# A minibinder against an archaeal molybdopterin converting factor

The target was an archaeal molybdopterin converting factor: MKVKFYATLRDLTGKKEIEIKGVKTVKELLDTLDKMFPGIKKELIDEDGDVNGMILVNGHNIVHLKLWDTELKEEDVVHIFPPAGGG

The starting binder was: NLRLFLRRLRKRLIRQFYHIAARILRKHVKRAAKSGSEEDDDRIDRLFRKMERRFNKILRKVLREVAEAHQ

In silico complex, binder last:
Amino acid sequence: MKVKFYATLRDLTGKKEIEIKGVKTVKELLDTLDKMFPGIKKELIDEDGDVNGMILVNGHNIVHLKLWDTELKEEDVVHIFPPAGGG
Amino acid sequence: NLRLFLRRLRKRLIRQFYHIAARILRKHVKRAAKSGSEEDDDRIDRLFRKMERRFNKILRKVLREVAEAHQ
């Protein structure tokens, strides 16, 4: 699948877009991304285990899907936005 | 507990921001997913950064005023 980064995530990753294969859920995607870009998982999961920022799968926010258990297909496009509040 | 209240308020306001941001961005995100165009992705990036900057200013002001009202 294609993974697209926005705002400060472009600085953290040095990428606008990457291709990831072989992941089946959003949780697996984040684990894979954190291996590639240490710290990205901590940016996207808050202290309560909730989504920090916004993760869209084919334009649909995972908060309206199955959250971390949201299934991913190889043809999916994932858009990832960093936490607001610039803290 | 004021600190807990402010933390919950901040989280609620940020959640609302993403609800609104997702609605505004929806057509751009769908267009970018279909086209694969870097320009469409950069348009999303510019729009999100603008909304985020405006939201961050509002969020800081609201949280400060609520905290000051409880002094």

All structures and effects on binding described here were computed, not measured.

## The target's strands and C-terminal loop

The first step, Asp41Trp in the binder's second helix, gave a far poorer predicted binder than the starting design, which remained the reference. The aspartate had formed a salt bridge with target Lys4, despite lying near target Glu17. Tryptophan touched target Lys4 and His79 but offered no charge, and binder Ala33 and Glu38 lost their packing against target Val77 and Lys16. Both the missing charge and the added bulk may have contributed.

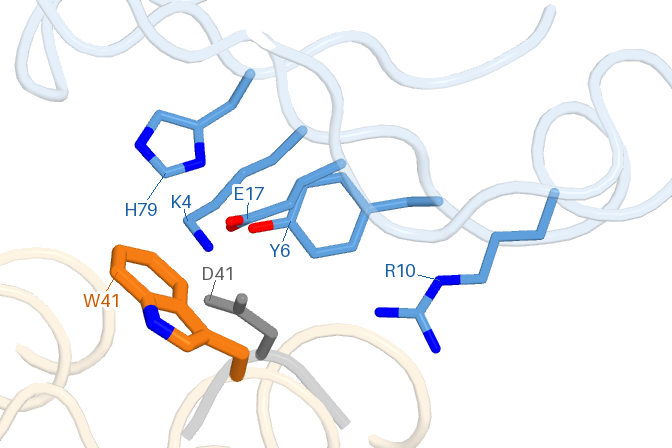
Asp41Trp, with the old side chain in gray, the new one in orange, and target Lys4, Tyr6, Arg10, Glu17 and His79 in blue. Throughout, dashed lines are the polar contacts of just the one model drawn; the text counts only contacts that most of the models share.

With Tyr18Phe, in the first helix, predicted affinity was higher, and this design became the reference. Removing the hydroxyl cost hydrogen bonds to the backbone of target Pro82 and Ala84, but the ring stayed against Gly53, Met54 and Ala84 and now also met Pro83. This largely nonpolar patch seemed to suit a plain aromatic ring.

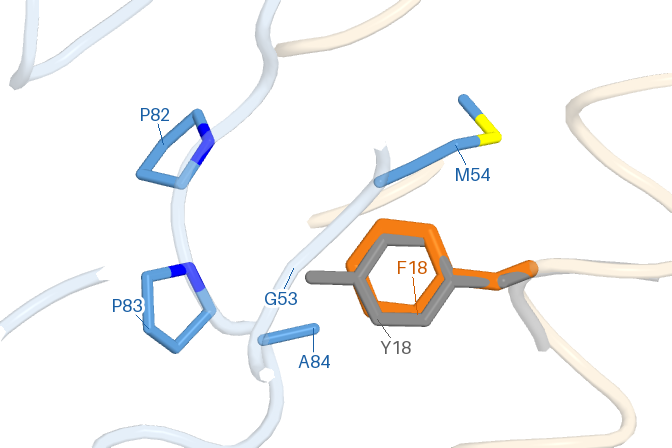
Tyr18Phe beside target Gly53, Met54, Pro82, Pro83 and Ala84.

Ile44Val + Glu52Leu, both in the second helix, was predicted to bind more tightly, and both edits joined Phe18 in the reference. Valine kept the isoleucine's contacts with target Tyr6 and Phe81, while leucine settled against target Ala84, which the glutamate had only grazed. A hydrocarbon side chain plausibly suited that alanine better than a carboxylate, though neither edit was tested alone. Binder Val29 also regained contact with target Leu56.

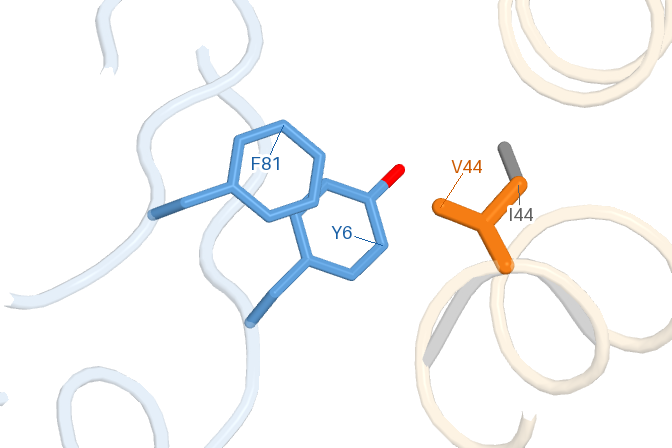
Ile44Val next to target Tyr6 and Phe81.

## Loop contacts around the rim

Lys30Ala, in the first helix, left predicted affinity about the same and was not kept. The lysine had only brushed target Asn58 and His60, so there was apparently little to lose when alanine made no lasting contact.

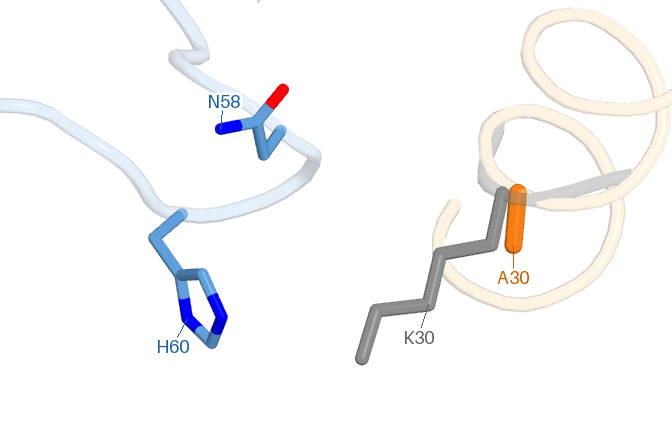
Lys30Ala near target Asn58 and His60.

Arg49Met, in the second helix, was predicted to be harmless, and the reference stood. Methionine lay against target Ala7 as the arginine had, but without the hydrogen bond to its backbone, suggesting that this bond added little.

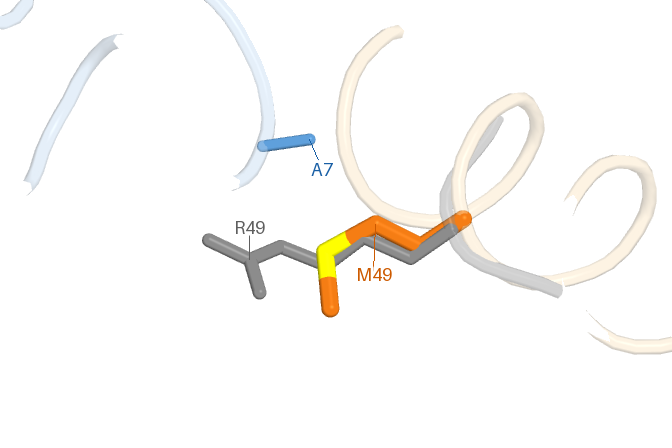
Arg49Met alongside target Ala7.

Ile14Asp + Leu59Glu, one edit in each helix, made no real difference to predicted binding and was set aside. Aspartate loosened the isoleucine's contact with target Ala84, while position 59 stayed at the fringe of target Gly85. Binder Phe17 also came off Ala84, and binder Arg10 lost its hydrogen bond to the Gly85 backbone. This edge appeared to tolerate some loosening.

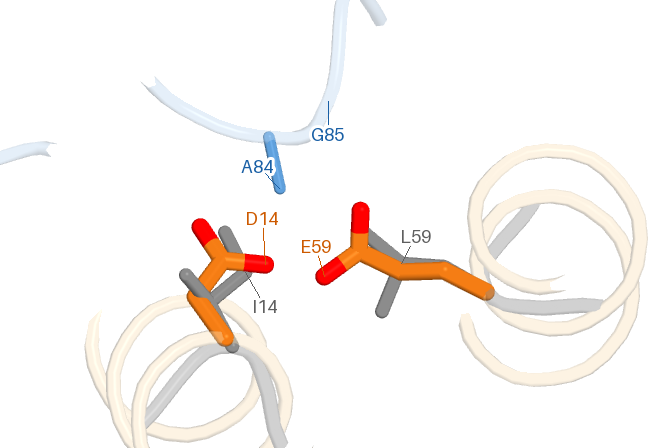
Ile14Asp + Leu59Glu with target Ala84 and Gly85.

## The second helix and the outer salt bridges

Phe48Trp was predicted to bind far more weakly than the reference. The phenylalanine had sat among target Ala7, Phe81 and Pro82. Tryptophan kept the latter two but exchanged Ala7 for Met54, and binder Arg49 lost its hydrogen bond to Ala7. Since that bond had seemed dispensable, a poor fit of the larger ring was the likelier cause.

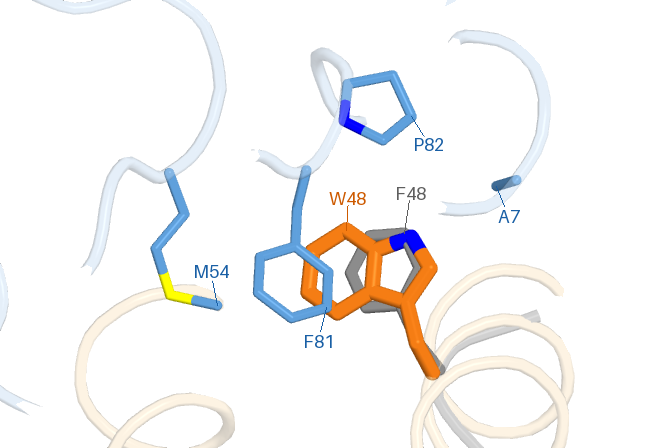
Phe48Trp among target Ala7, Met54, Phe81 and Pro82.

For Asp42Tyr + Val44Tyr, predicted affinity was much lower. Asp42 had formed salt bridges with target Arg10 and Lys16, and Val44 had rested on target Tyr6 and Phe81, whereas neither tyrosine found a stable partner. Contacts shifted along both helices, with binder His28 gaining a hydrogen bond to target Tyr6 and binder Phe18 leaving target Pro83. The rings may have forced the binder to sit differently, but their separate effects were unresolved.

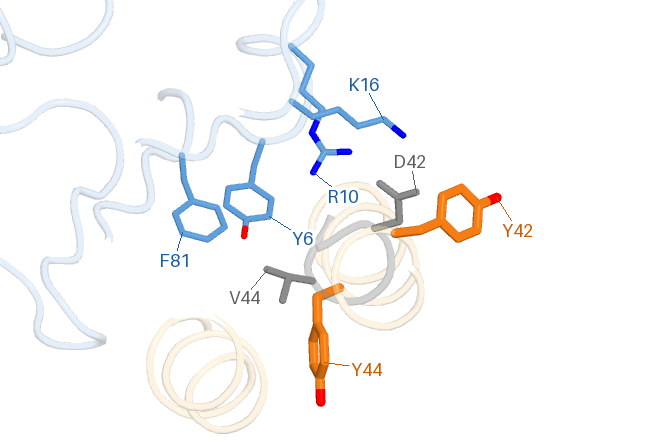
Asp42Tyr + Val44Tyr with target Tyr6, Arg10, Lys16 and Phe81.

Leu59Phe, late in the second helix, gave an equally good predicted binder and was not adopted. The ring made fuller contact with target Gly85 than leucine had, while binder Arg10 lost its hydrogen bond there. The two changes either offset each other or mattered little.

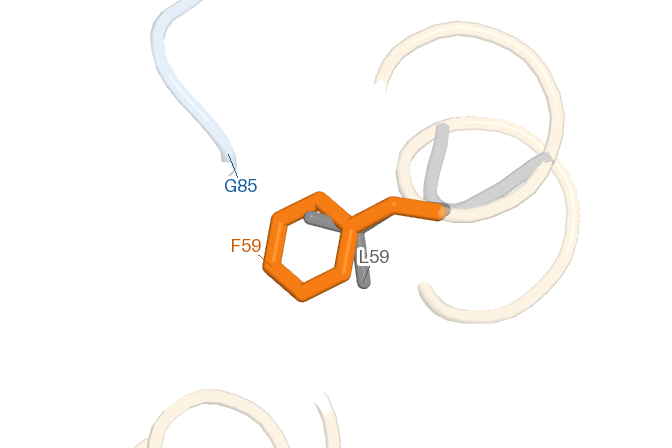
Leu59Phe beside target Gly85.

The next step, Arg7Ser + Glu38Arg, was predicted to be neutral, leaving the reference as it was. In the first helix, serine gave up salt bridges to target Glu47 and Asp48. In the second, arginine lost the glutamate's bridge to target Lys16 and scarcely reached that residue. Such outlying ion pairs often contribute little, probably because water solvates the separated charges well.

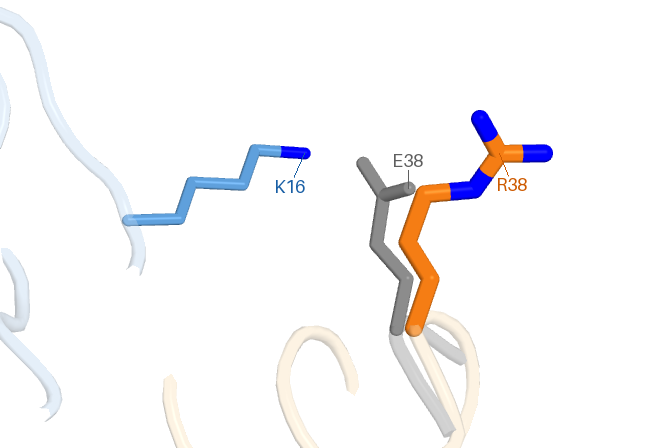
Glu38Arg near target Lys16.

## Side chains facing target Ala84, Ala7 and Phe81

Ile14Leu, in the first helix, made a poorer predicted binder. Leucine lost the isoleucine's hold on target Ala84, binder Phe17 and Phe18 both came away from that alanine, and binder Arg10 lost its bond to target Gly85. Most of this had been tolerated in the step containing Ile14Asp, so the additional loss at Phe18 may have made the difference.

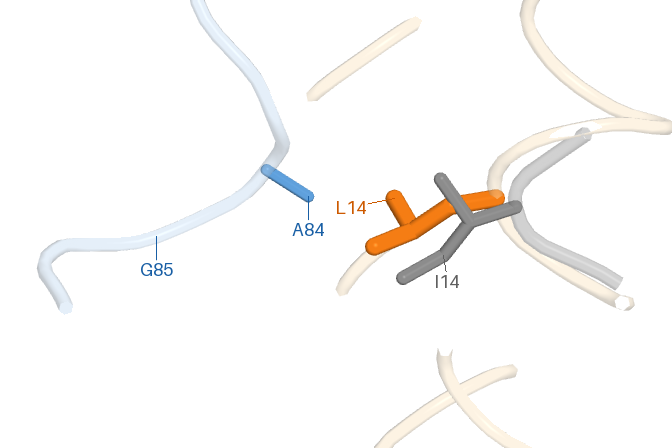
Ile14Leu with target Ala84 and Gly85.

Ile14Val was predicted to bind about as well as the reference and was not carried forward. Valine, which shares isoleucine's branch at the beta carbon, preserved the contact with target Ala84. Binder Lys30 gained a hydrogen bond to target His60, and binder Leu59 closed onto target Gly85, without evident benefit.

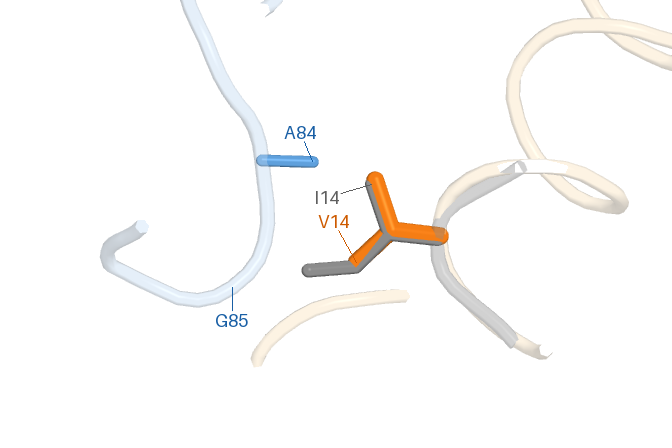
Ile14Val with target Ala84 and Gly85.

Arg49Gln left predicted affinity essentially unchanged, so arginine stayed. Like methionine, glutamine kept the contact with target Ala7 and dropped the backbone hydrogen bond. The aliphatic stem common to all three residues seemed sufficient.

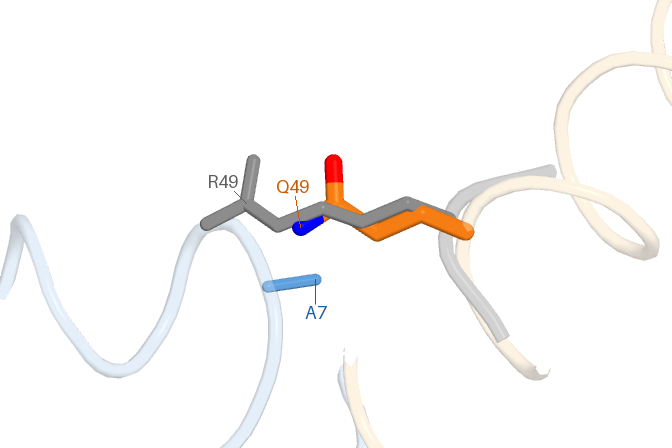
Arg49Gln alongside target Ala7.

Ala22Ile + Phe48Leu was predicted to be very harmful. In the first helix, isoleucine pressed against target Met54, which alanine had hardly reached, but Leu48 retained only target Phe81, losing Ala7 and Pro82. Binder Phe18, Leu25 and Val29 also lost contacts with target Pro83, Phe81 and Leu56, respectively, and new polar links to target Arg10 and Asp11 did not compensate. Together with Phe48Trp, this suggested a site sized for phenylalanine, although Ile22 could also have displaced the first helix.

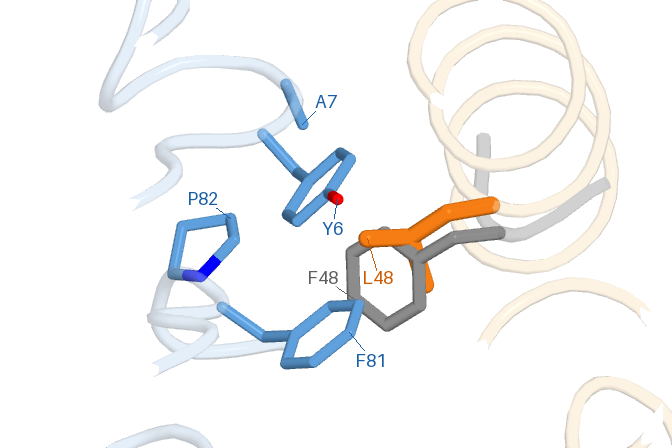
Phe48Leu among target Tyr6, Ala7, Phe81 and Pro82.

With Leu25Gln + Arg26Glu, in the first helix, predicted affinity was lower. Leucine had covered target Phe81 and arginine had skimmed target Gly59, but neither replacement held a contact. Losing nonpolar cover over Phe81 was the more plausible cause, though the charge reversal could not be excluded.

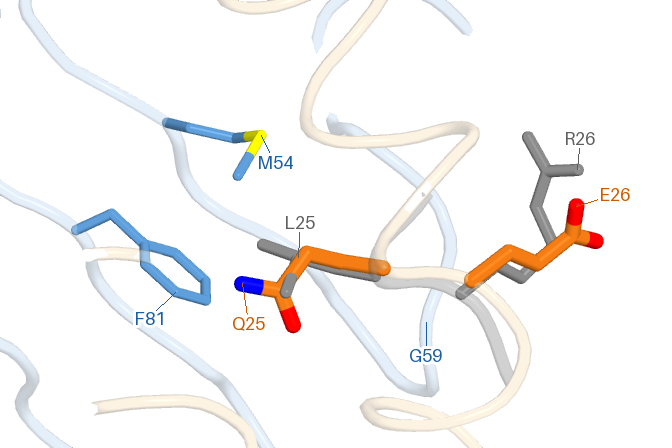
Leu25Gln + Arg26Glu with target Met54, Gly59 and Phe81.

## Hydrogen bonds at the edges

Ala33Ser + Leu59Met was predicted to be harmless but did not replace the reference. Serine, in the first helix, kept the alanine's contact with target Val77 and added a hydrogen bond to target His79, while methionine met target Gly85 more fully than leucine had. The new bond may only have replaced one with water.

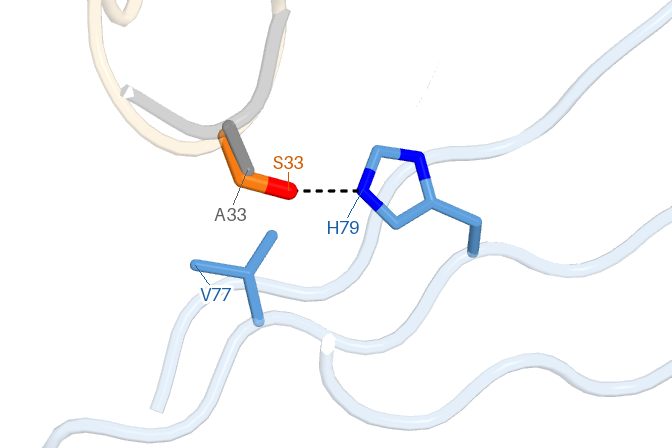
Ala33Ser beside target Val77 and His79.

Arg49Gln + Lys50Arg was neither a better nor a poorer predicted binder, and was not retained. Glutamine again touched target Ala7 without the hydrogen bond, and neighboring position 50 had no persistent contact with either side chain.

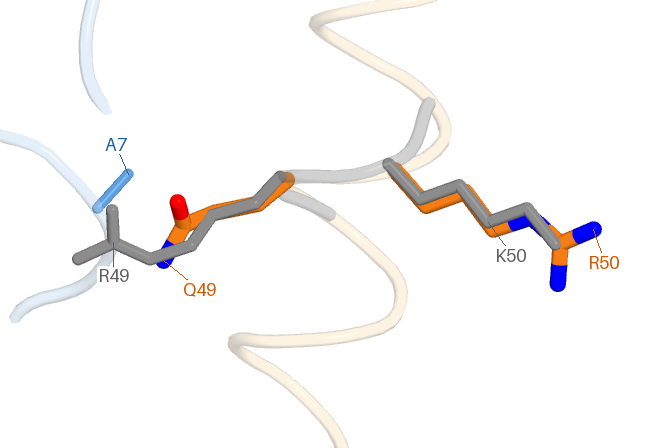
Arg49Gln + Lys50Arg near target Ala7.

Arg10His + Phe17Tyr, in the binder's first helix, was predicted to bind much more weakly. Histidine lost the arginine's hydrogen bond and close fit to target Gly85, tyrosine stayed on target Ala84, and binder Arg49 lost its bond to target Ala7. Both bonds had been lost without penalty before, so the contacts did not explain so large a drop, and neither edit could be singled out.

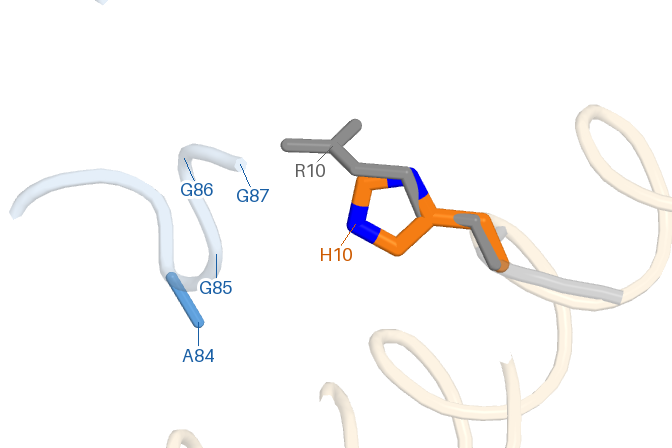
Binder Arg10His with target Ala84, Gly85, Gly86 and Gly87.

Arg7Gln + Lys30Arg, also in the first helix, left predicted binding about level with the reference. Glutamine gave up the salt bridges to target Glu47 and Asp48, as serine had. Arg30 turned a glancing contact with target His60 into a hydrogen bond, while binder Arg49 lost its bond to target Ala7. These peripheral interactions again seemed to count for little.

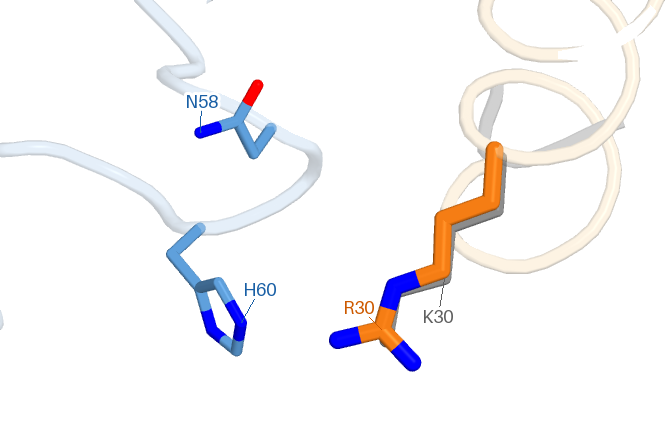
Lys30Arg near target Asn58 and His60.

## The whole interface

The best design was the reference carrying Tyr18Phe + Ile44Val + Glu52Leu, a better predicted binder than the start, with a confidently modelled interface: NLRLFLRRLRKRLIRQFFHIAARILRKHVKRAAKSGSEEDDDRVDRLFRKMLRRFNKILRKVLREVAEAHQ

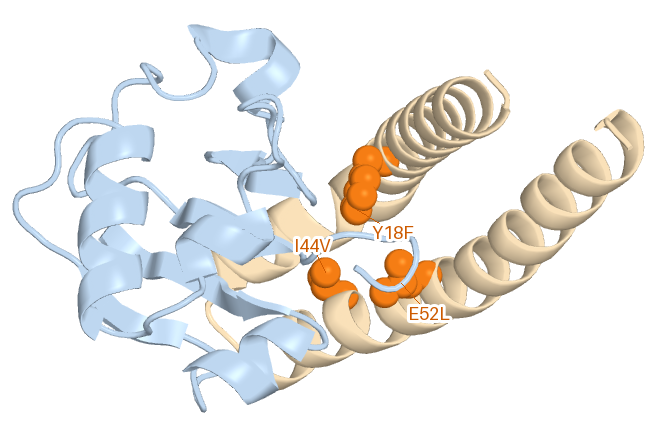
The final complex, with the target in pale blue, the binder in pale orange and the side chains that differ from the start as orange spheres.

The predictions favored a closely fitted nonpolar surface over target Tyr6, Met54 and the stretch from Phe81 to Ala84. On the binder, that meant phenylalanine at 18 and 48, leucine at 25, and valine at 44 together with leucine at 52. Isoleucine or valine at 14 maintained the contact with target Ala84, whereas leucine was disfavored.

Beside this core, the predictions favored keeping binder Asp41 opposite target Lys4. They also supported keeping Asp42 opposite target Arg10 and Lys16, and the binder's own Arg10 and Phe17 on the C-terminal loop, although that evidence came only from paired edits. Binder positions 7, 30, 33, 38, 49, 50 and 59 accepted the replacements tried, and extra hydrogen bonds at the rim brought no predicted gain. The changes to avoid were tryptophan at 41 or 48, tyrosines at 42 and 44 together, and combinations that stripped nonpolar contacts from around target Phe81.